Q: The target is a NAC domain-containing protein from Panicoideae: MATLAADTPQPDDPAPTPSDDRLLSFLRLKLGGEALPAAAGAHFHDCDIYAADPATLTAGYLPALERKGEGYSWFFFTFVRPKSSTDSRKKRMVGGGAGTWHSERAPRAVLDGEGNCVGHTQYFSYKRKTGKSCSERTDWYMVEFTDGQEGDHDRIHGGEPVLVLCKIYKAHSDSGLNQRRRRV

The starting design is a 72-residue minibinder: MTREEILAEIEKLLEKSPPLKEYTPEEREIYLKNSQGSVKLFRDNGLEARAEMYERNGRYAKLYFEMLEAQQ

In silico complex, binder last:
């Protein structure tokens, strides 16, 4: 958010993206049932991100501005569930099979200023299903933020859904449409 | 209870939220929409007590905003 001392912010300007440590503090507030700070709250949404593809999902929500690159990100609190009662692997499929969030790499610890692990990030790319055995890569990406020291990042022990924070964004590699402003 | 007492009780109940009286009309709409999203998300995932909390808080915030607008 660009807050000038004398000026009212432009109506369509998104807010700046918080640091990873700050984002994890927001997740802990949400886990505890507490409200986010007012400056952040309008850009953080409660929604099942696995109900729709990212283009459809993000069209209905106010984005935040990426700190670097001036792109847009959307922030969602959501639940991750096991695939089924007999398969504890995390469900990453979207809708009834329209696509899947694929893990790009192993989770990484997020450290606070004292070097303590305060949570993890995990990176995903969205692949759209195009046929029975065919998928295509999209330019949609997601960073999933999780609280705690979870040792098995691929599974959910106990079968209970896990509340997480997801940052969803579209990669800059589509620079052919240089649409820096959403509206004038 | 008087109108002013009702407003004060709602402010006390929701004091951990941003001060509701400072919300613009757009922010009020966003708040109420997000409240319904929270209710659905938590209820669909079996967290009924949390969903009921969001539902209650949303009802009180809606009443609060309506009462402020009636004073206009």
């Amino acid at each position: 958010m660009a807050t000038l001392a004398a000026d009212t912010p432009q109506p369509d300007d998104p807010a700046p993206t918080p640091s990873d440590d700050r984002l994890l503090s927001f997740l802990r507030l949400k886990l505890g049932g507490e409200a986010l700070p007012a400056a952040a709250g309008a850009h953080f949404h409660d929604c099942d991100i696995y109900a729709a593809d990212p283009a459809t999902l993000t069209a209905g929500y106010l984005p935040a501005l990426e700190r670097k690159g001036e792109g847009y990100s959307w922030f969602f609190f959501t639940f991750v569930r096991p695939k089924s009662s007999t398969d504890s692997r995390k469900k990453r499929m979207v809708g009834g099979g329209a696509g899947t969030w694929h893990s790009e790499r192993a989770p990484r610890a997020v450290l606070d200023g004292e070097g303590n692990c305060v949570g993890h990030t995990q990176y995903f790319s969205y692949k759209r299903k195009t046929g029975k055995s065919c998928s295509e890569r999209t330019d949609w990406y997601m960073v999933e933020f999780t609280d705690g020291q979870e040792g098995d990042h691929d599974r959910i022990h106990g079968g209970e859904p896990v509340l997480v924070l997801c940052k969803i964004y579209k990669a800059h590699s589509d620079s052919g449409l240089n649409q820096r402003r959403r509206r004038v | 209870m008087t109108r002013e007492e009702i407003l004060a009780e709602i402010e006390k109940l929701l004091e951990k939220s941003p001060p509701l009286k400072e919300y613009t009309p757009e922010e009020r709409e966003i708040y109420l929409k997000n409240s319904q999203g929270s209710v659905k998300l938590f209820r669909d995932n079996g967290l009924e007590a949390r969903a009921e909390m969001y539902e209650r808080n949303g009802r009180y915030a809606k009443l609060y905003f309506e009462m402020l607008e009636a004073q206009q």

How does it sit?

A: All structures and changes in binding here are computed, not measured. Binder helix 3 makes most of the contact. Its L41, F42 and N45, with loop residue L47, gather around target F79. Binder S38 hydrogen-bonds to target D46, and N45 to target R81, while helices 2 and 4 touch nearby.

Q: What happens with the binder swaps I30V, L41A, R50L and M53F together?

A: In helix 3, I30 touches target A42, and L41 lies against target D46, D48, T78 and F79. In helix 4, R50 hydrogen-bonds to the target's K30 and L31 backbone, and M53 grazes target G33. The step is predicted to be very harmful. No reliable bound arrangement emerges. Shortening L41 may remove important packing, but no single swap can be blamed.

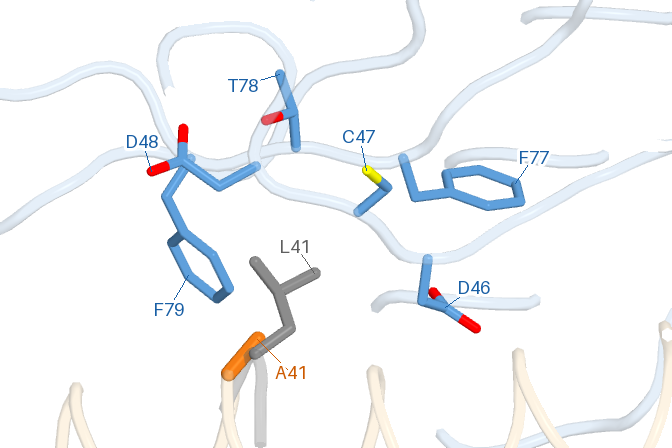
Binder L41A near target D46, D48, T78 and F79, with the old side chain gray, the new one orange and target residues blue. These views use one predicted model apiece and draw its polar contacts as dashes; the discussion ignores those that don't recur across predictions.

Q: What about K21L?

A: K21, in helix 2, has no lasting target contact. The swap is predicted to be helpful and joins the best design so far. Leucine makes no lasting contact either, but binder E27 now touches target A38, and binder N34 hydrogen-bonds to the target's G41 backbone, while binder L41 leaves target D48. The benefit is presumably indirect.

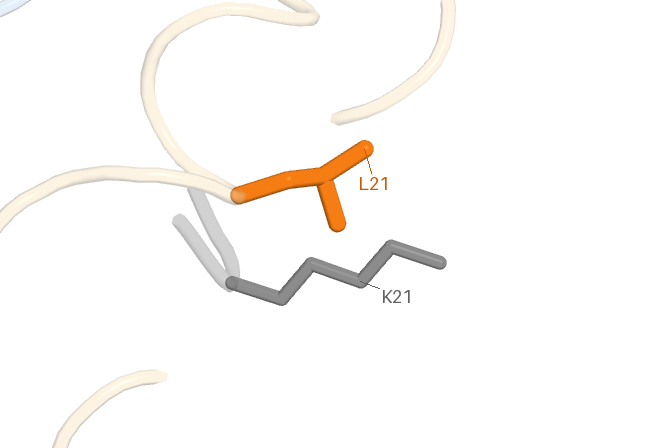
Binder K21L, with the old binder laid onto the new pose and no target residue close enough to draw.

Q: And S17A, S38R, L41G and F42Y?

A: Loop residue S17 hydrogen-bonds to the target's A35 backbone, and S38 to target K30 and D46. L41 touches target T78 and F79, and F42 touches target F79 and L163. This combination is predicted to be severely harmful, leaving the binder without a dependable placement. Glycine strips away packing and tends to weaken helices, while arginine and tyrosine may crowd the interface. Any of these could contribute.

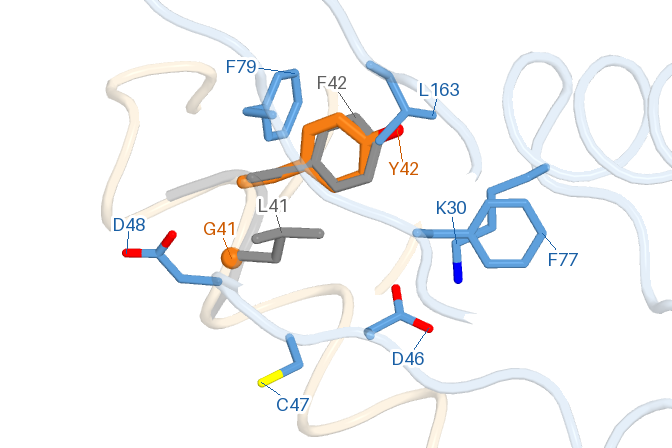
Binder F42Y and L41G, laid onto the earlier pose, near target D46, F77, F79 and L163.

Q: What does R28Q do?

A: R28 sits in helix 3 without consistently reaching the target. The swap is predicted to be harmless, with no clear gain, and is not kept. Glutamine doesn't engage the target either, which probably explains why.

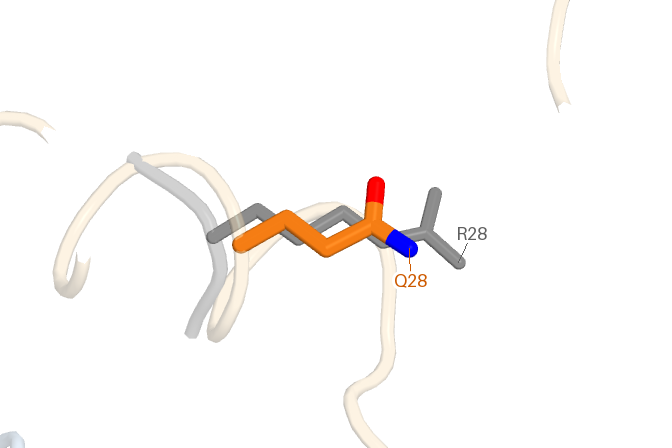
Binder R28Q, with no target residue near enough to draw.

Q: How does N45Y fare?

A: N45 rests against target F79 and P161 and hydrogen-bonds to target R81. Tyrosine is predicted to be very harmful here. It touches all three, but its hydrogen bond goes to target D48 instead. The site may need the small amide's bond to R81, or accommodate a ring poorly.

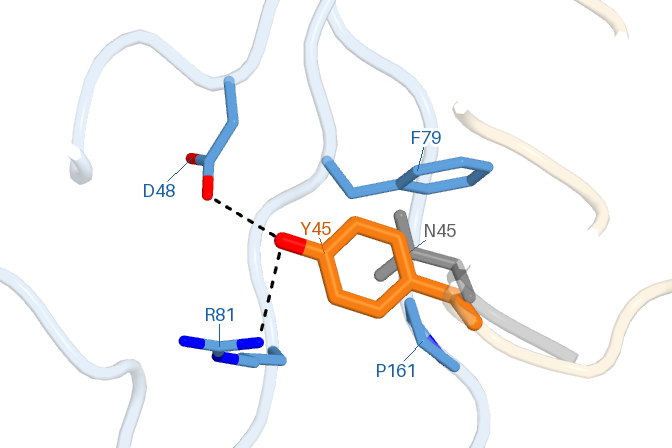
Binder N45Y among target D48, F79, R81 and P161.

Q: And R50H?

A: In the best design so far, R50 touches target L31 and hydrogen-bonds to its backbone. This swap is predicted to be helpful and is carried forward. Histidine keeps that bond. Binder S38 gains a backbone hydrogen bond with target D46, and binder L41 reaches target F77, though binder N34 loses its bond to the target's F44 backbone. A shorter, less flexible donor may let helix 3 settle better.

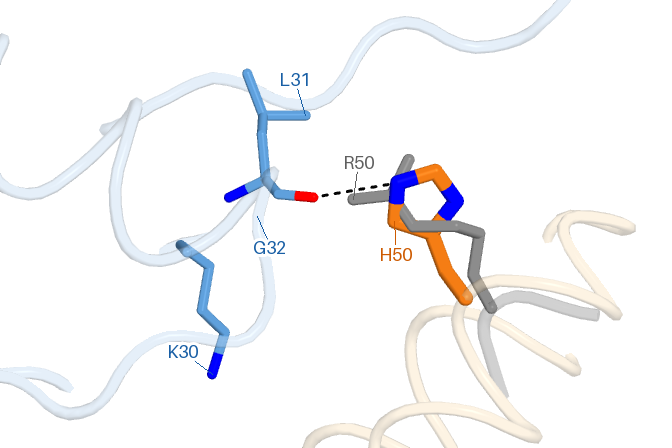
Binder R50H beside target K30, L31 and G32.

Q: What comes of S17N, E27N, M53K and Y54F?

A: S17, E27 in helix 3 and Y54 in helix 4 hydrogen-bond to the target backbone at A35, A39 and K30, respectively. M53 lies against target G32 and G33. Together the swaps are predicted to be strongly harmful. The binder shifts and those bonds disappear, although K53 forms a salt bridge with target E34. The lost backbone bonds plausibly outweigh the new charge pair, but the swaps' effects cannot be separated.

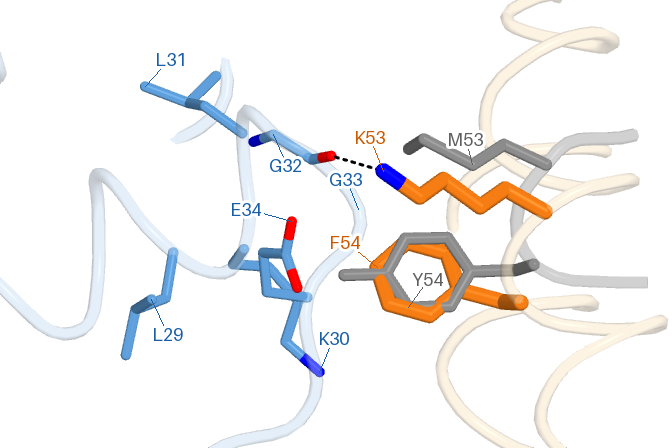
Binder Y54F and M53K along target L29 through E34.

Q: What about L20Y?

A: L20, in helix 2, rests on target A35. The swap is predicted to be very harmful. Tyrosine loses that contact, binder S17 lets go of target A35, and binder P19 leaves target L36. The larger ring probably fits poorly and unsettles its neighbors along this target loop.

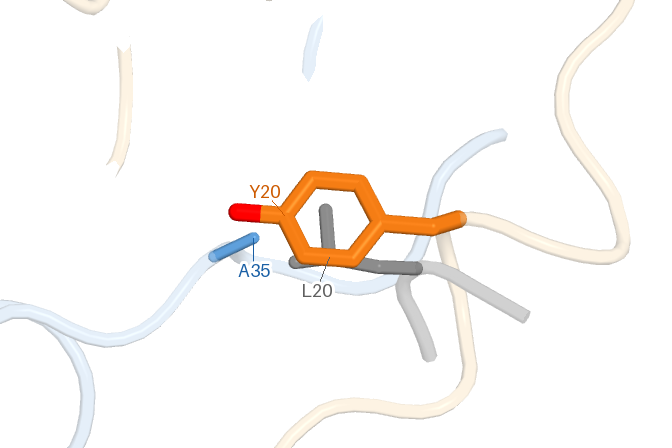
Binder L20Y near target A35.

Q: And P19A, R28Q, G37A and L63H in one step?

A: P19, in helix 2, touches target L36 and P37, and G37, in helix 3, grazes target D46. Neither R28 nor L63, in helix 4, has a lasting target contact. The step is predicted to be helpful, so all four swaps are kept. The alanines only brush the target, and Q28 and H63 stay uninvolved. Binder L41 gains target C47 and T78, while binder S38 loses its backbone bond with target D46. Alanine might steady the helices, though no swap earns individual credit, and R28Q alone changes little.

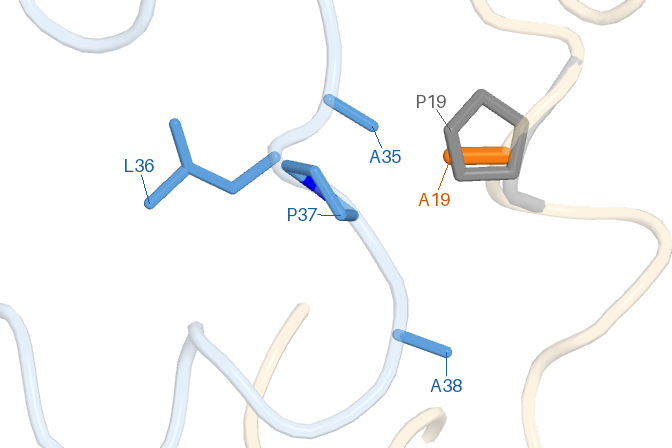
Binder P19A beside target A35, L36, P37 and A38.

Q: What does E27P do?

A: E27 touches target A38 and hydrogen-bonds to the target's A39 backbone. Proline is predicted to be harmless but no better, so glutamate stays. Proline retains the A38 contact without the bond, suggesting that this bond alone is dispensable.

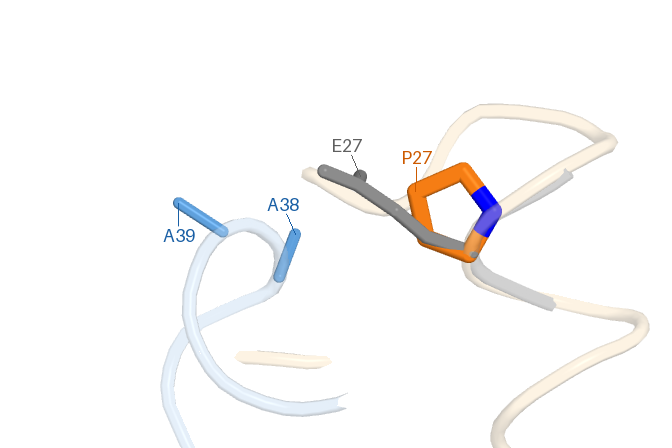
Binder E27P beside target A38 and A39.

Q: And Y54H?

A: Y54 lies against target K30 and G33 and hydrogen-bonds to the K30 backbone. The predicted effect is neutral, and tyrosine stays. Histidine keeps the bond and packing at K30, but not the G33 contact. Binder F42 gains target K30, while binder H50 loses its bond to target L31. Another hydrogen-bonding ring apparently serves about as well.

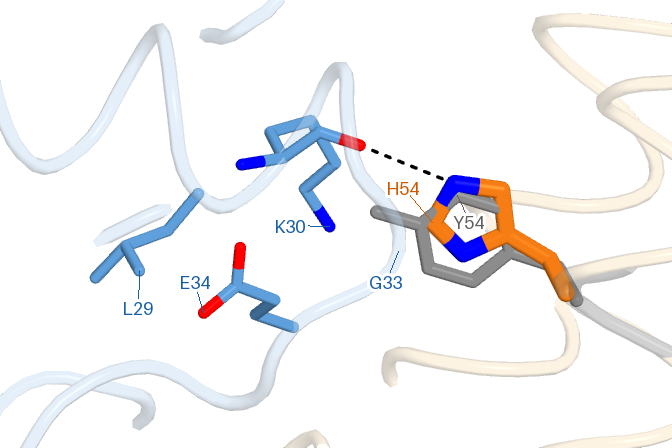
Binder Y54H near target L29, K30, G33 and E34.

Q: How about Y31W?

A: Y31, in helix 3, leans on target A35. This swap is predicted to be harmful and is dropped. Tryptophan still touches A35, but binder I30 loses target G41, perhaps because the extra bulk nudges the helix away.

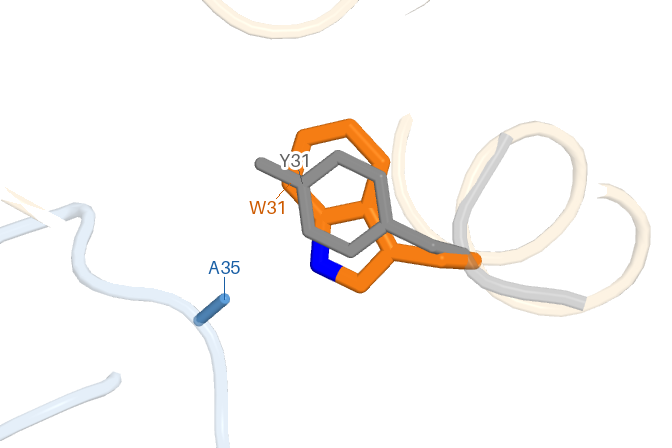
Binder Y31W beside target A35.

Q: What happens with F42L?

A: F42 nestles against target F79 and L163. Leucine is predicted to be highly harmful, and no trustworthy bound structure remains to inspect. Since leucine is also hydrophobic, this patch probably needs the size and flat shape of the ring.

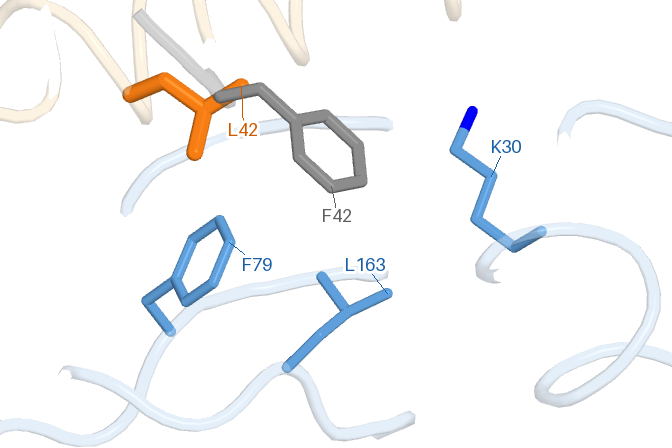
Binder F42L, laid onto the earlier pose, near target K30, F79 and L163.

Q: And K16L?

A: K16, in helix 1, hydrogen-bonds to the target's G32 backbone and touches its G33 and E34. The swap is predicted to be harmless, leaving the best design so far unchanged. Leucine keeps only the E34 contact, so the bond seems to add little.

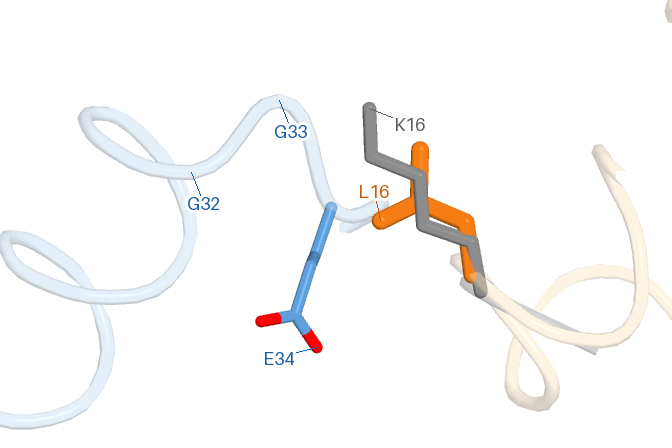
Binder K16L near target G32, G33 and E34.

Q: What about K16H?

A: It replaces the same lysine, lying along target G32 to E34. Histidine is predicted to be neutral too, and is not kept. It preserves the G32 bond and E34 contact, and binder A19 settles against target A35. With or without the bond, this position appears tolerant.

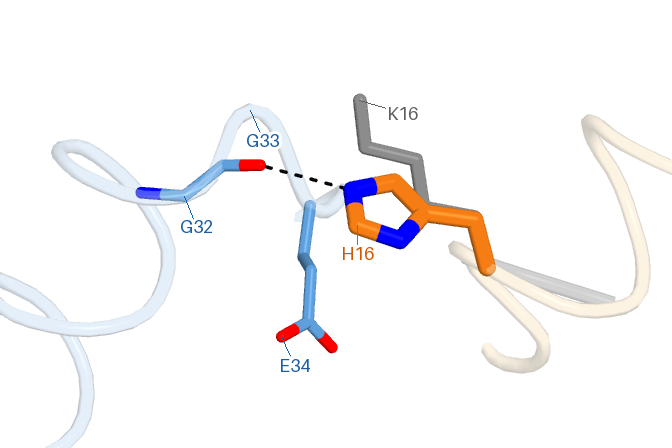
Binder K16H near target G32, G33 and E34.

Q: Which design is best overall?

A: The one carrying P19A, K21L, R28Q, G37A, R50H and L63H, which is predicted to bind far better than the start, with a confidently modelled interface: MTREEILAEIEKLLEKSPALLEYTPEEQEIYLKNSQASVKLFRDNGLEAHAEMYERNGRYAKHYFEMLEAQQ

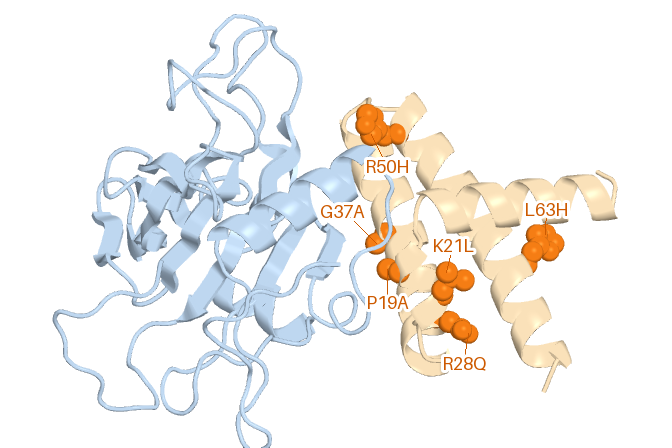
The final complex, with the target pale blue, the binder pale orange and side chains that differ from the start as orange spheres.

Q: So what does this target want from a binder?

A: The predictions favor a hydrophobic cluster around target F79, made of binder L41, L47 and an aromatic F42. Beside it, small polar side chains make hydrogen bonds: binder N45 to target R81, and binder S38 to target K30 and D46. Single swaps support F42 and N45, while the case for L41 and S38 rests on contacts and combined swaps, and for L47 on contacts alone.

They also favor hydrogen-bonding rings at binder positions 50 and 54, facing the target's L31 and K30 backbone, and binder S17, L20 and Y31 fitted around target A35. Binder positions 16, 27 and 28 tolerate the single swaps tried. The predictions argue against enlarging binder residues 20, 31 or 45, or giving up the ring at 42.